User: The target is a DUF7768 domain-containing protein from Bacillota: MTRNPNYKPLVFISSPFSGDVESNIVKARKYCRFAVDNGYIPVAPHLLYPQFMNEKNERDSALHMGIVLLGKCEEVWVFGDTLSEGMLQEVLQAEYWGKIVRCFNEACEEVKHA

The starting nanobody, numbered sequentially like the target, is: QVQLQESGGGLVQPGGSLRLSCAASGFTFLLWIMSWVRQAPGEGREWVSDINKSGTETFYADSVKGRFTIARDNVKNTLYLLMDSLKSDDTAVYYCARSESWKPGANLDQLRHWGQGTQVTVSS

Reply: All structures and binding outcomes here are computed predictions, not measurements.

User: The binder's Trp32 rests against target Leu88, Val91 and Leu92. What does Trp32 to Glu do to binding?

Reply: It is predicted to impair binding. No reliable pose emerges, probably because a charged carboxylate suits this hydrophobic helix face poorly.

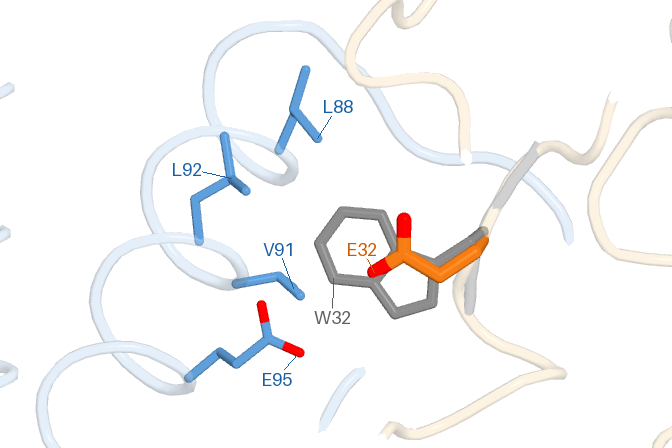
Trp32 to Glu near target Leu88, Val91 and Leu92, with the old side chain gray, the new orange and target residues blue. Dashes in these pictures mark polar contacts in a single prediction; the discussion ignores those that don't recur across predictions.

User: Does Trp32 to Ile, facing those same residues, weaken binding?

Reply: Yes, in the prediction, and the binder's placement becomes uncertain. Hydrophobicity alone seems insufficient, so the broad indole ring may matter.

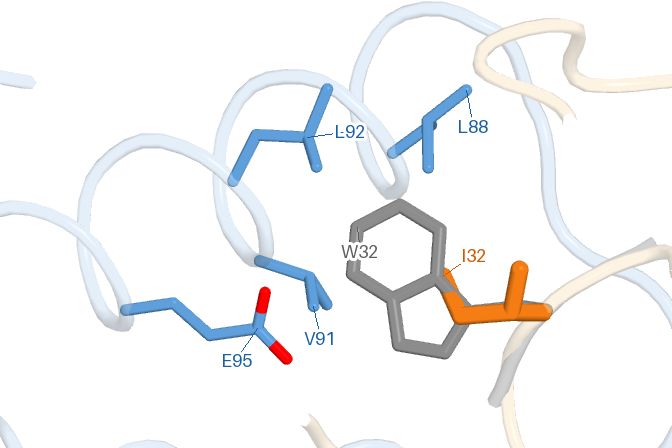
Trp32 to Ile beside target Leu88, Val91 and Leu92.

User: The binder's Leu30 touches target Cys103, Val111 and His113. How should Leu30 to Phe rank against the starting design?

Reply: Below it in predicted binding. The model finds no convincing arrangement; perhaps the larger, rigid phenyl ring fits this patch poorly.

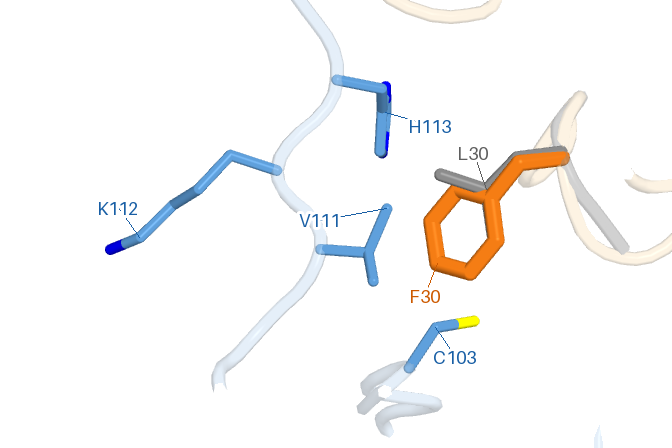
Leu30 to Phe near target Cys103, Val111 and His113.

User: Imagine combining Leu31 to Ala, Ser54 to Thr and Ser101 to Leu. Leu31 sits against target Val78, Val101 and Cys103, while the serines graze target Asp81 and Leu88, respectively. How would affinity compare?

Reply: Lower affinity is expected, with no dependable pose. Trimming Leu31 plausibly removes packing against the target's strands, but this round cannot separate the mutations.

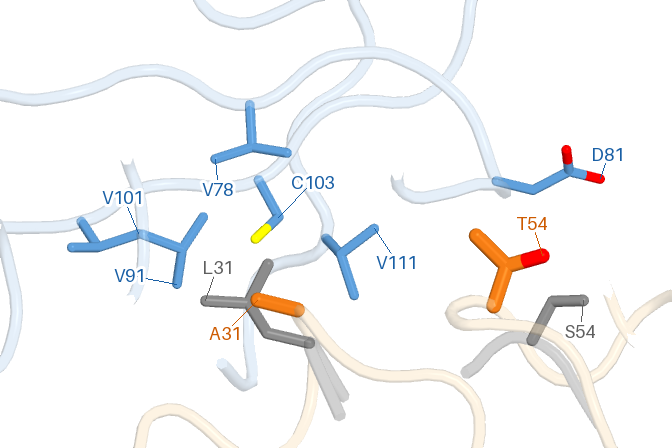
Leu31 to Ala and Ser54 to Thr, with target Val78, Asp81, Val101 and Cys103.

User: In the binder's CDR2 loop, Lys53 hydrogen-bonds to the target's Gly80 backbone and lies against its Asp81 and Leu83. Would binding be better or worse after Lys53 to Trp?

Reply: Worse, according to the model, which cannot place the binder confidently. A bulky ring may struggle to reach the backbone as slender lysine does.

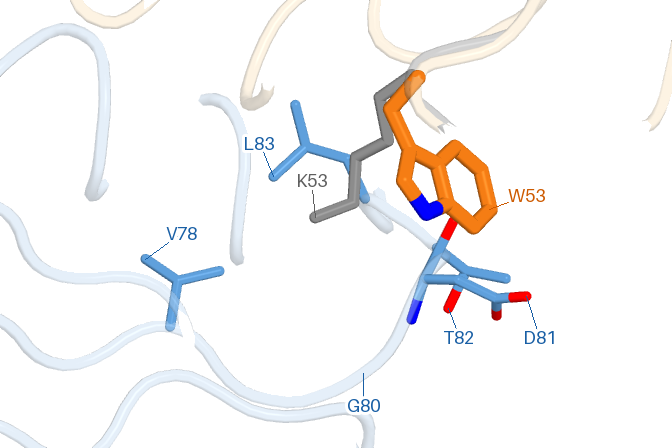
Lys53 to Trp beside target Gly80, Asp81 and Leu83.

User: Say whether Leu30 to Ile, Arg98 to Gly and Glu100 to Gly together hurt or help. Leu30 meets the target's Cys103 patch, Arg98 forms a salt bridge with target Glu95, and Glu100 touches target Leu92 near that same negative charge.

Reply: They hurt predicted binding and leave the pose unresolved. Losing the bridge, loosening CDR3 with glycines or changing the branching at position 30 could each contribute.

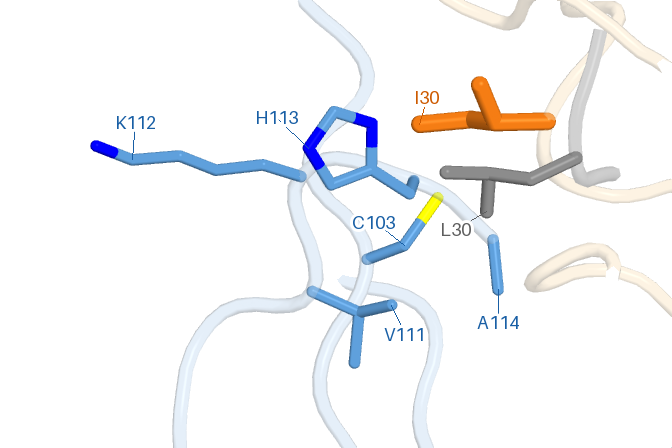
Leu30 to Ile near target Cys103, Val111 and His113.

User: Explain what Lys53 to Leu, Glu100 to Leu and Trp102 to Tyr do together. On the target, Lys53 holds the Gly80 loop, Glu100 meets Leu92, and Trp102 covers Glu85 and Leu88.

Reply: They leave modelled binding about unchanged, so the start remains the current lead. Leu53 lies along target Asp81, Thr82 and Leu83, Leu100 brushes target Leu88 and Leu92, and Tyr102 meets target Ser84 and Glu85. New packing or reduced charge repulsion may offset the lost hydrogen bond.

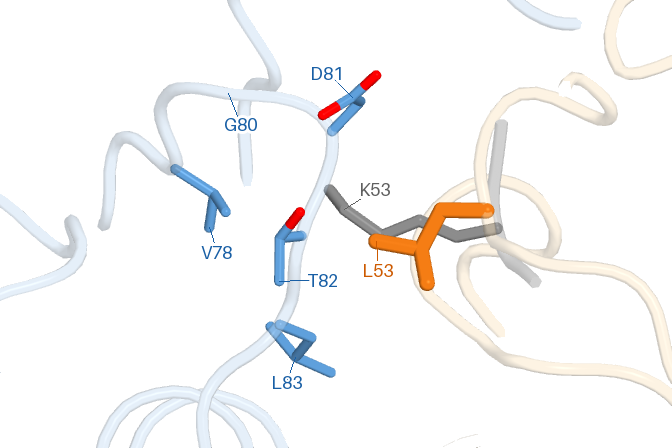
Lys53 to Leu beside target Asp81, Thr82 and Leu83.

User: The binder's Leu30 and Leu31 pack around target Cys103, and its Lys53 touches target Asp81. Does combining Leu30 to Val, Leu31 to Val and Lys53 to Glu weaken binding?

Reply: Yes, it is predicted to, and no trustworthy pose results. The valines may fall short of the surface, and glutamate may repel target Asp81.

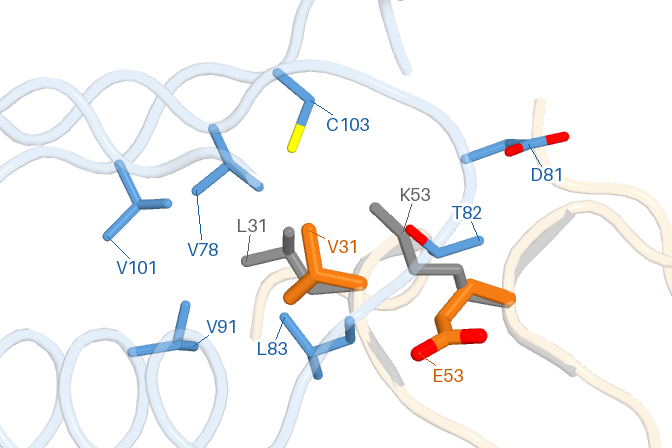
Leu31 to Val and Lys53 to Glu, with target Val78, Asp81 and Cys103.

User: How does Leu30 to His rank, replacing the leucine against target Cys103, Val111 and His113?

Reply: About level with the current lead in predicted binding, so it is not kept. The pose shifts and His30 has no stable partner. Binder Leu31 trades target Val78 for Asp81 and Thr82, while binder Lys53 loses target Gly80 and Asp81. A new hydrogen bond from the binder's Phe27 backbone to target His113 may help compensate.

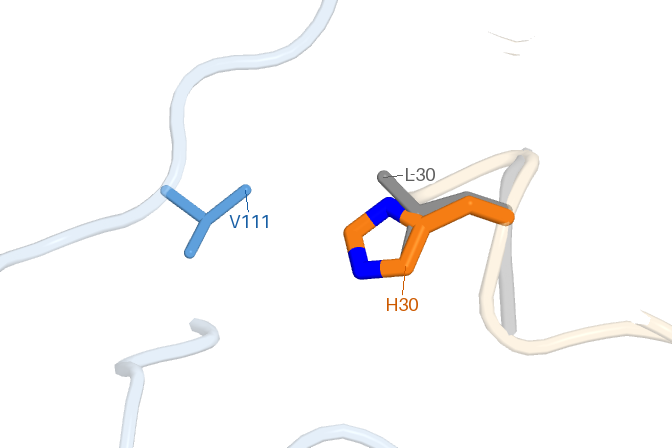
Leu30 to His with target Val111.

User: Imagine a version with Phe27 to Asn, Arg98 to Lys and Trp102 to Leu. Phe27 skims target Glu95, Arg98 pairs with it, and Trp102 touches target Glu85 and Leu88. How would affinity compare?

Reply: Computed affinity is lower, and the binding geometry is unclear. Lysine keeps the charge but may bridge less well, though losing either aromatic residue could also be responsible.

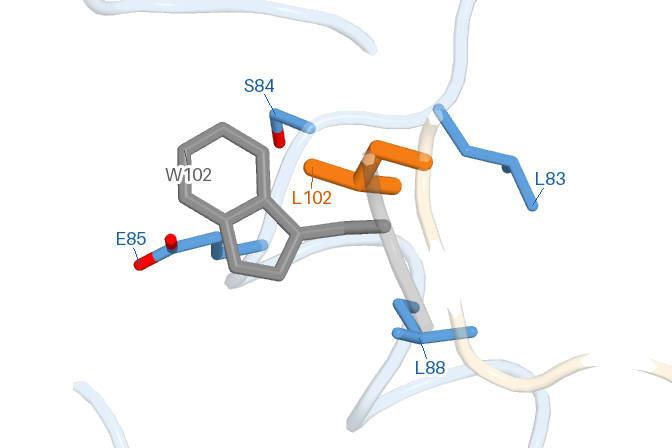
Trp102 to Leu near target Ser84, Glu85 and Leu88.

User: Would binding be better or worse after Lys53 to Arg, where lysine contacts target Gly80, Asp81 and Leu83?

Reply: Far better, the model predicts, and this becomes the current lead. Arg53 keeps the packing and hydrogen-bonds to the backbones of both Gly80 and Asp81 on the target, although binder Trp32 loses target Leu88. The forked guanidinium group probably engages this loop more fully than lysine's amine.

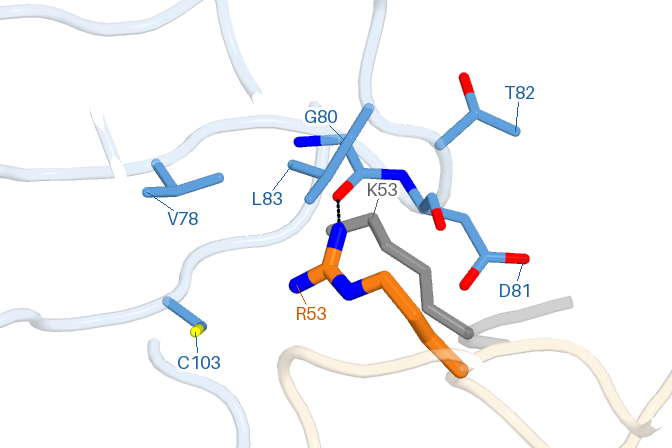
Lys53 to Arg beside target Gly80, Asp81 and Leu83.

User: Does Arg98 to Tyr, replacing the salt bridge partner of target Glu95, hurt or help?

Reply: It hurts predicted binding greatly, with no credible pose. Neutral tyrosine cannot form that bridge, which suggests the pairing matters.

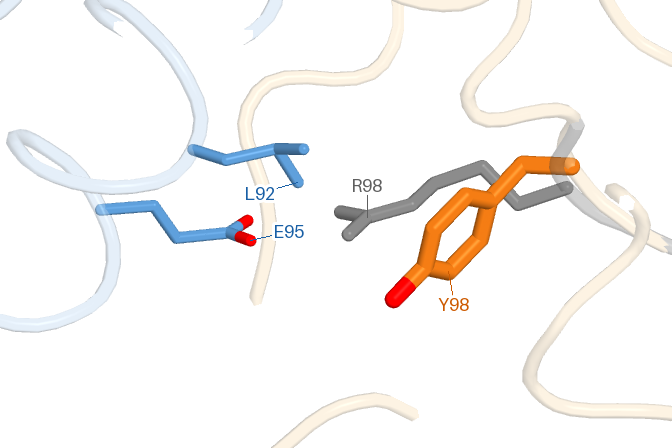
Arg98 to Tyr near target Leu92 and Glu95.

User: What do Leu30 to Met, Trp102 to Val and Ala106 to Pro do together? Leu30 touches target Cys103, Val111 and His113, Trp102 now covers target Ser84, Glu85 and Leu88, and Ala106 makes no lasting contact.

Reply: They enhance predicted binding, and all three enter the current lead. Met30 and Val102 keep their predecessors' partners, Pro106 also lacks a steady contact, and binder Trp32 regains target Leu88. Valine might leave Trp32 more room, or proline might stiffen CDR3, but the contacts do not settle it.

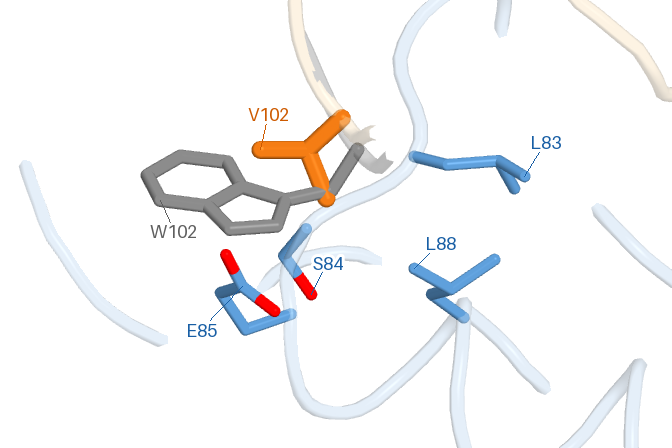
Trp102 to Val beside target Ser84, Glu85 and Leu88.

User: The binder's Leu31 nestles against target Val78, Val101 and Cys103. Does Leu31 to Asp weaken binding?

Reply: Yes, severely in the model, which settles on no clear pose. Burying a charge against these nonpolar strand residues is probably costly.

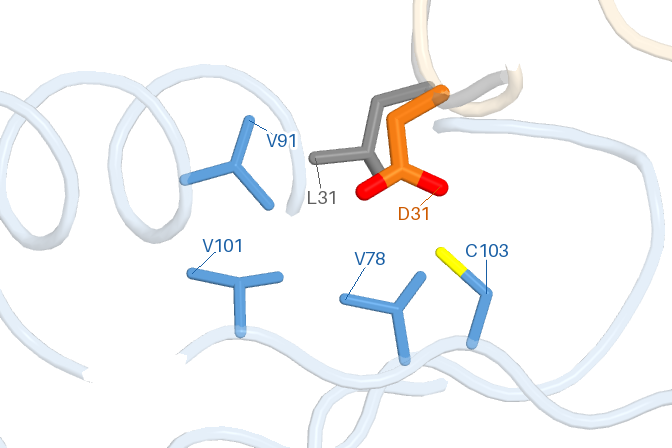
Leu31 to Asp near target Val78, Val101 and Cys103.

User: How should Arg98 to Met, Glu100 to Phe and Val102 to His rank together? On the target, the old residues respectively pair with Glu95, touch Leu92, and cover Ser84, Glu85 and Leu88.

Reply: Far below the current lead in computed binding, without a reliable placement. Loss of the salt bridge is again a likely factor, though the new rings might also crowd the helix.

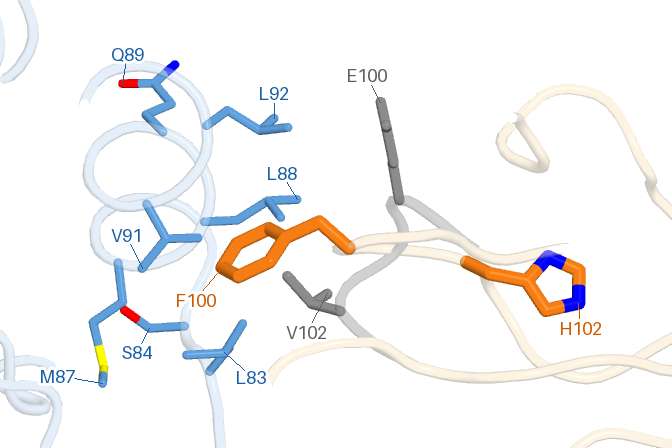
Glu100 to Phe and Val102 to His, with target Ser84, Leu88 and Leu92.

User: Imagine changing only Met30 to Leu, where methionine touches target Cys103, Val111 and His113. How would affinity compare?

Reply: Higher affinity is predicted, making this the current lead. Leu30 keeps target Cys103 and His113 but not Val111, so contacts do not explain the gain. It does suggest that the earlier improvement came from the binder's Val102, Pro106 or both.

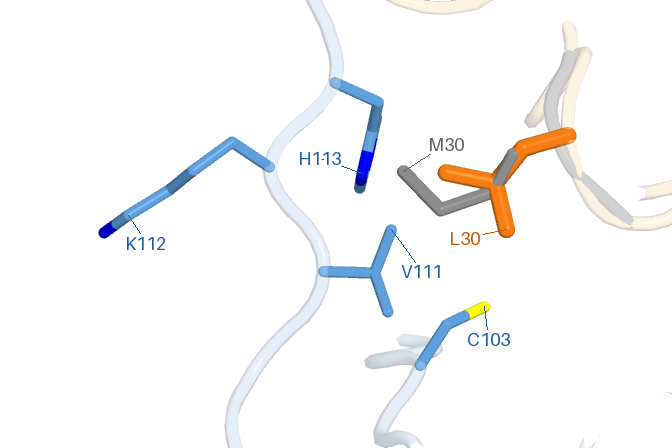
Met30 to Leu beside target Cys103, Val111 and His113.

User: The binder's Arg53 bonds to the target's Gly80 and Asp81 backbones and leans on its Asp81 and Leu83. Would binding be better or worse after Arg53 to Lys?

Reply: Far worse, by prediction. Lys53 still reaches target Gly80 and touches Asp81, but loses the Asp81 hydrogen bond and Leu83 packing. Positive charge alone appears insufficient.

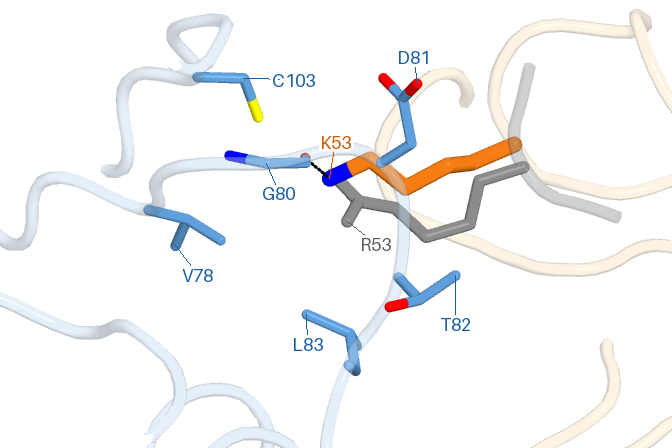
Arg53 to Lys near target Gly80, Asp81 and Leu83.

User: Say whether Trp32 to Lys hurts or helps, given that the ring lies on target Leu88, Val91 and Leu92.

Reply: It is expected to hurt badly, and no well-defined pose remains. Like glutamate, lysine probably puts charge where a broad nonpolar surface fits best.

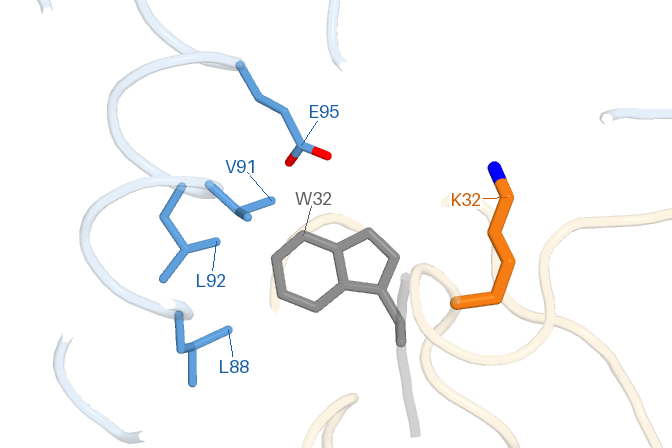
Trp32 to Lys beside target Leu88, Val91 and Leu92.

User: Which design ranks best overall?

Reply: The one carrying Lys53 to Arg, Trp102 to Val and Ala106 to Pro. It has a confidently modelled interface and far better predicted binding than the start: QVQLQESGGGLVQPGGSLRLSCAASGFTFLLWIMSWVRQAPGEGREWVSDINRSGTETFYADSVKGRFTIARDNVKNTLYLLMDSLKSDDTAVYYCARSESVKPGPNLDQLRHWGQGTQVTVSS

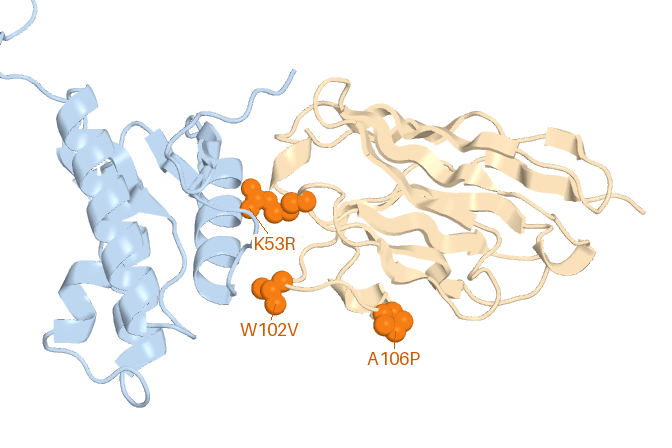
The whole final complex, with the target pale blue, the binder pale orange and side chains that differ from the start as orange spheres.

User: What does this target want from a binder?

Reply: The predictions favor a hydrophobic CDR1: Leu30 against target Cys103 and His113, Leu31 among target Val78, Val91, Val101 and Cys103, and Trp32 across the target's Leu88, Val91 and Leu92. They also favor two binder arginines, with Arg53 bonding to the target's Gly80 and Asp81 backbones and Arg98 pairing with target Glu95. In CDR3, Glu100 rests on target Leu92, and compact Val102, favored together with Pro106, covers target Ser84, Glu85 and Leu88.

On the binder, they argue against aspartate at 31, charged or smaller residues at 32, phenylalanine or methionine at 30, lysine or tryptophan at 53, and giving up the arginine at 98.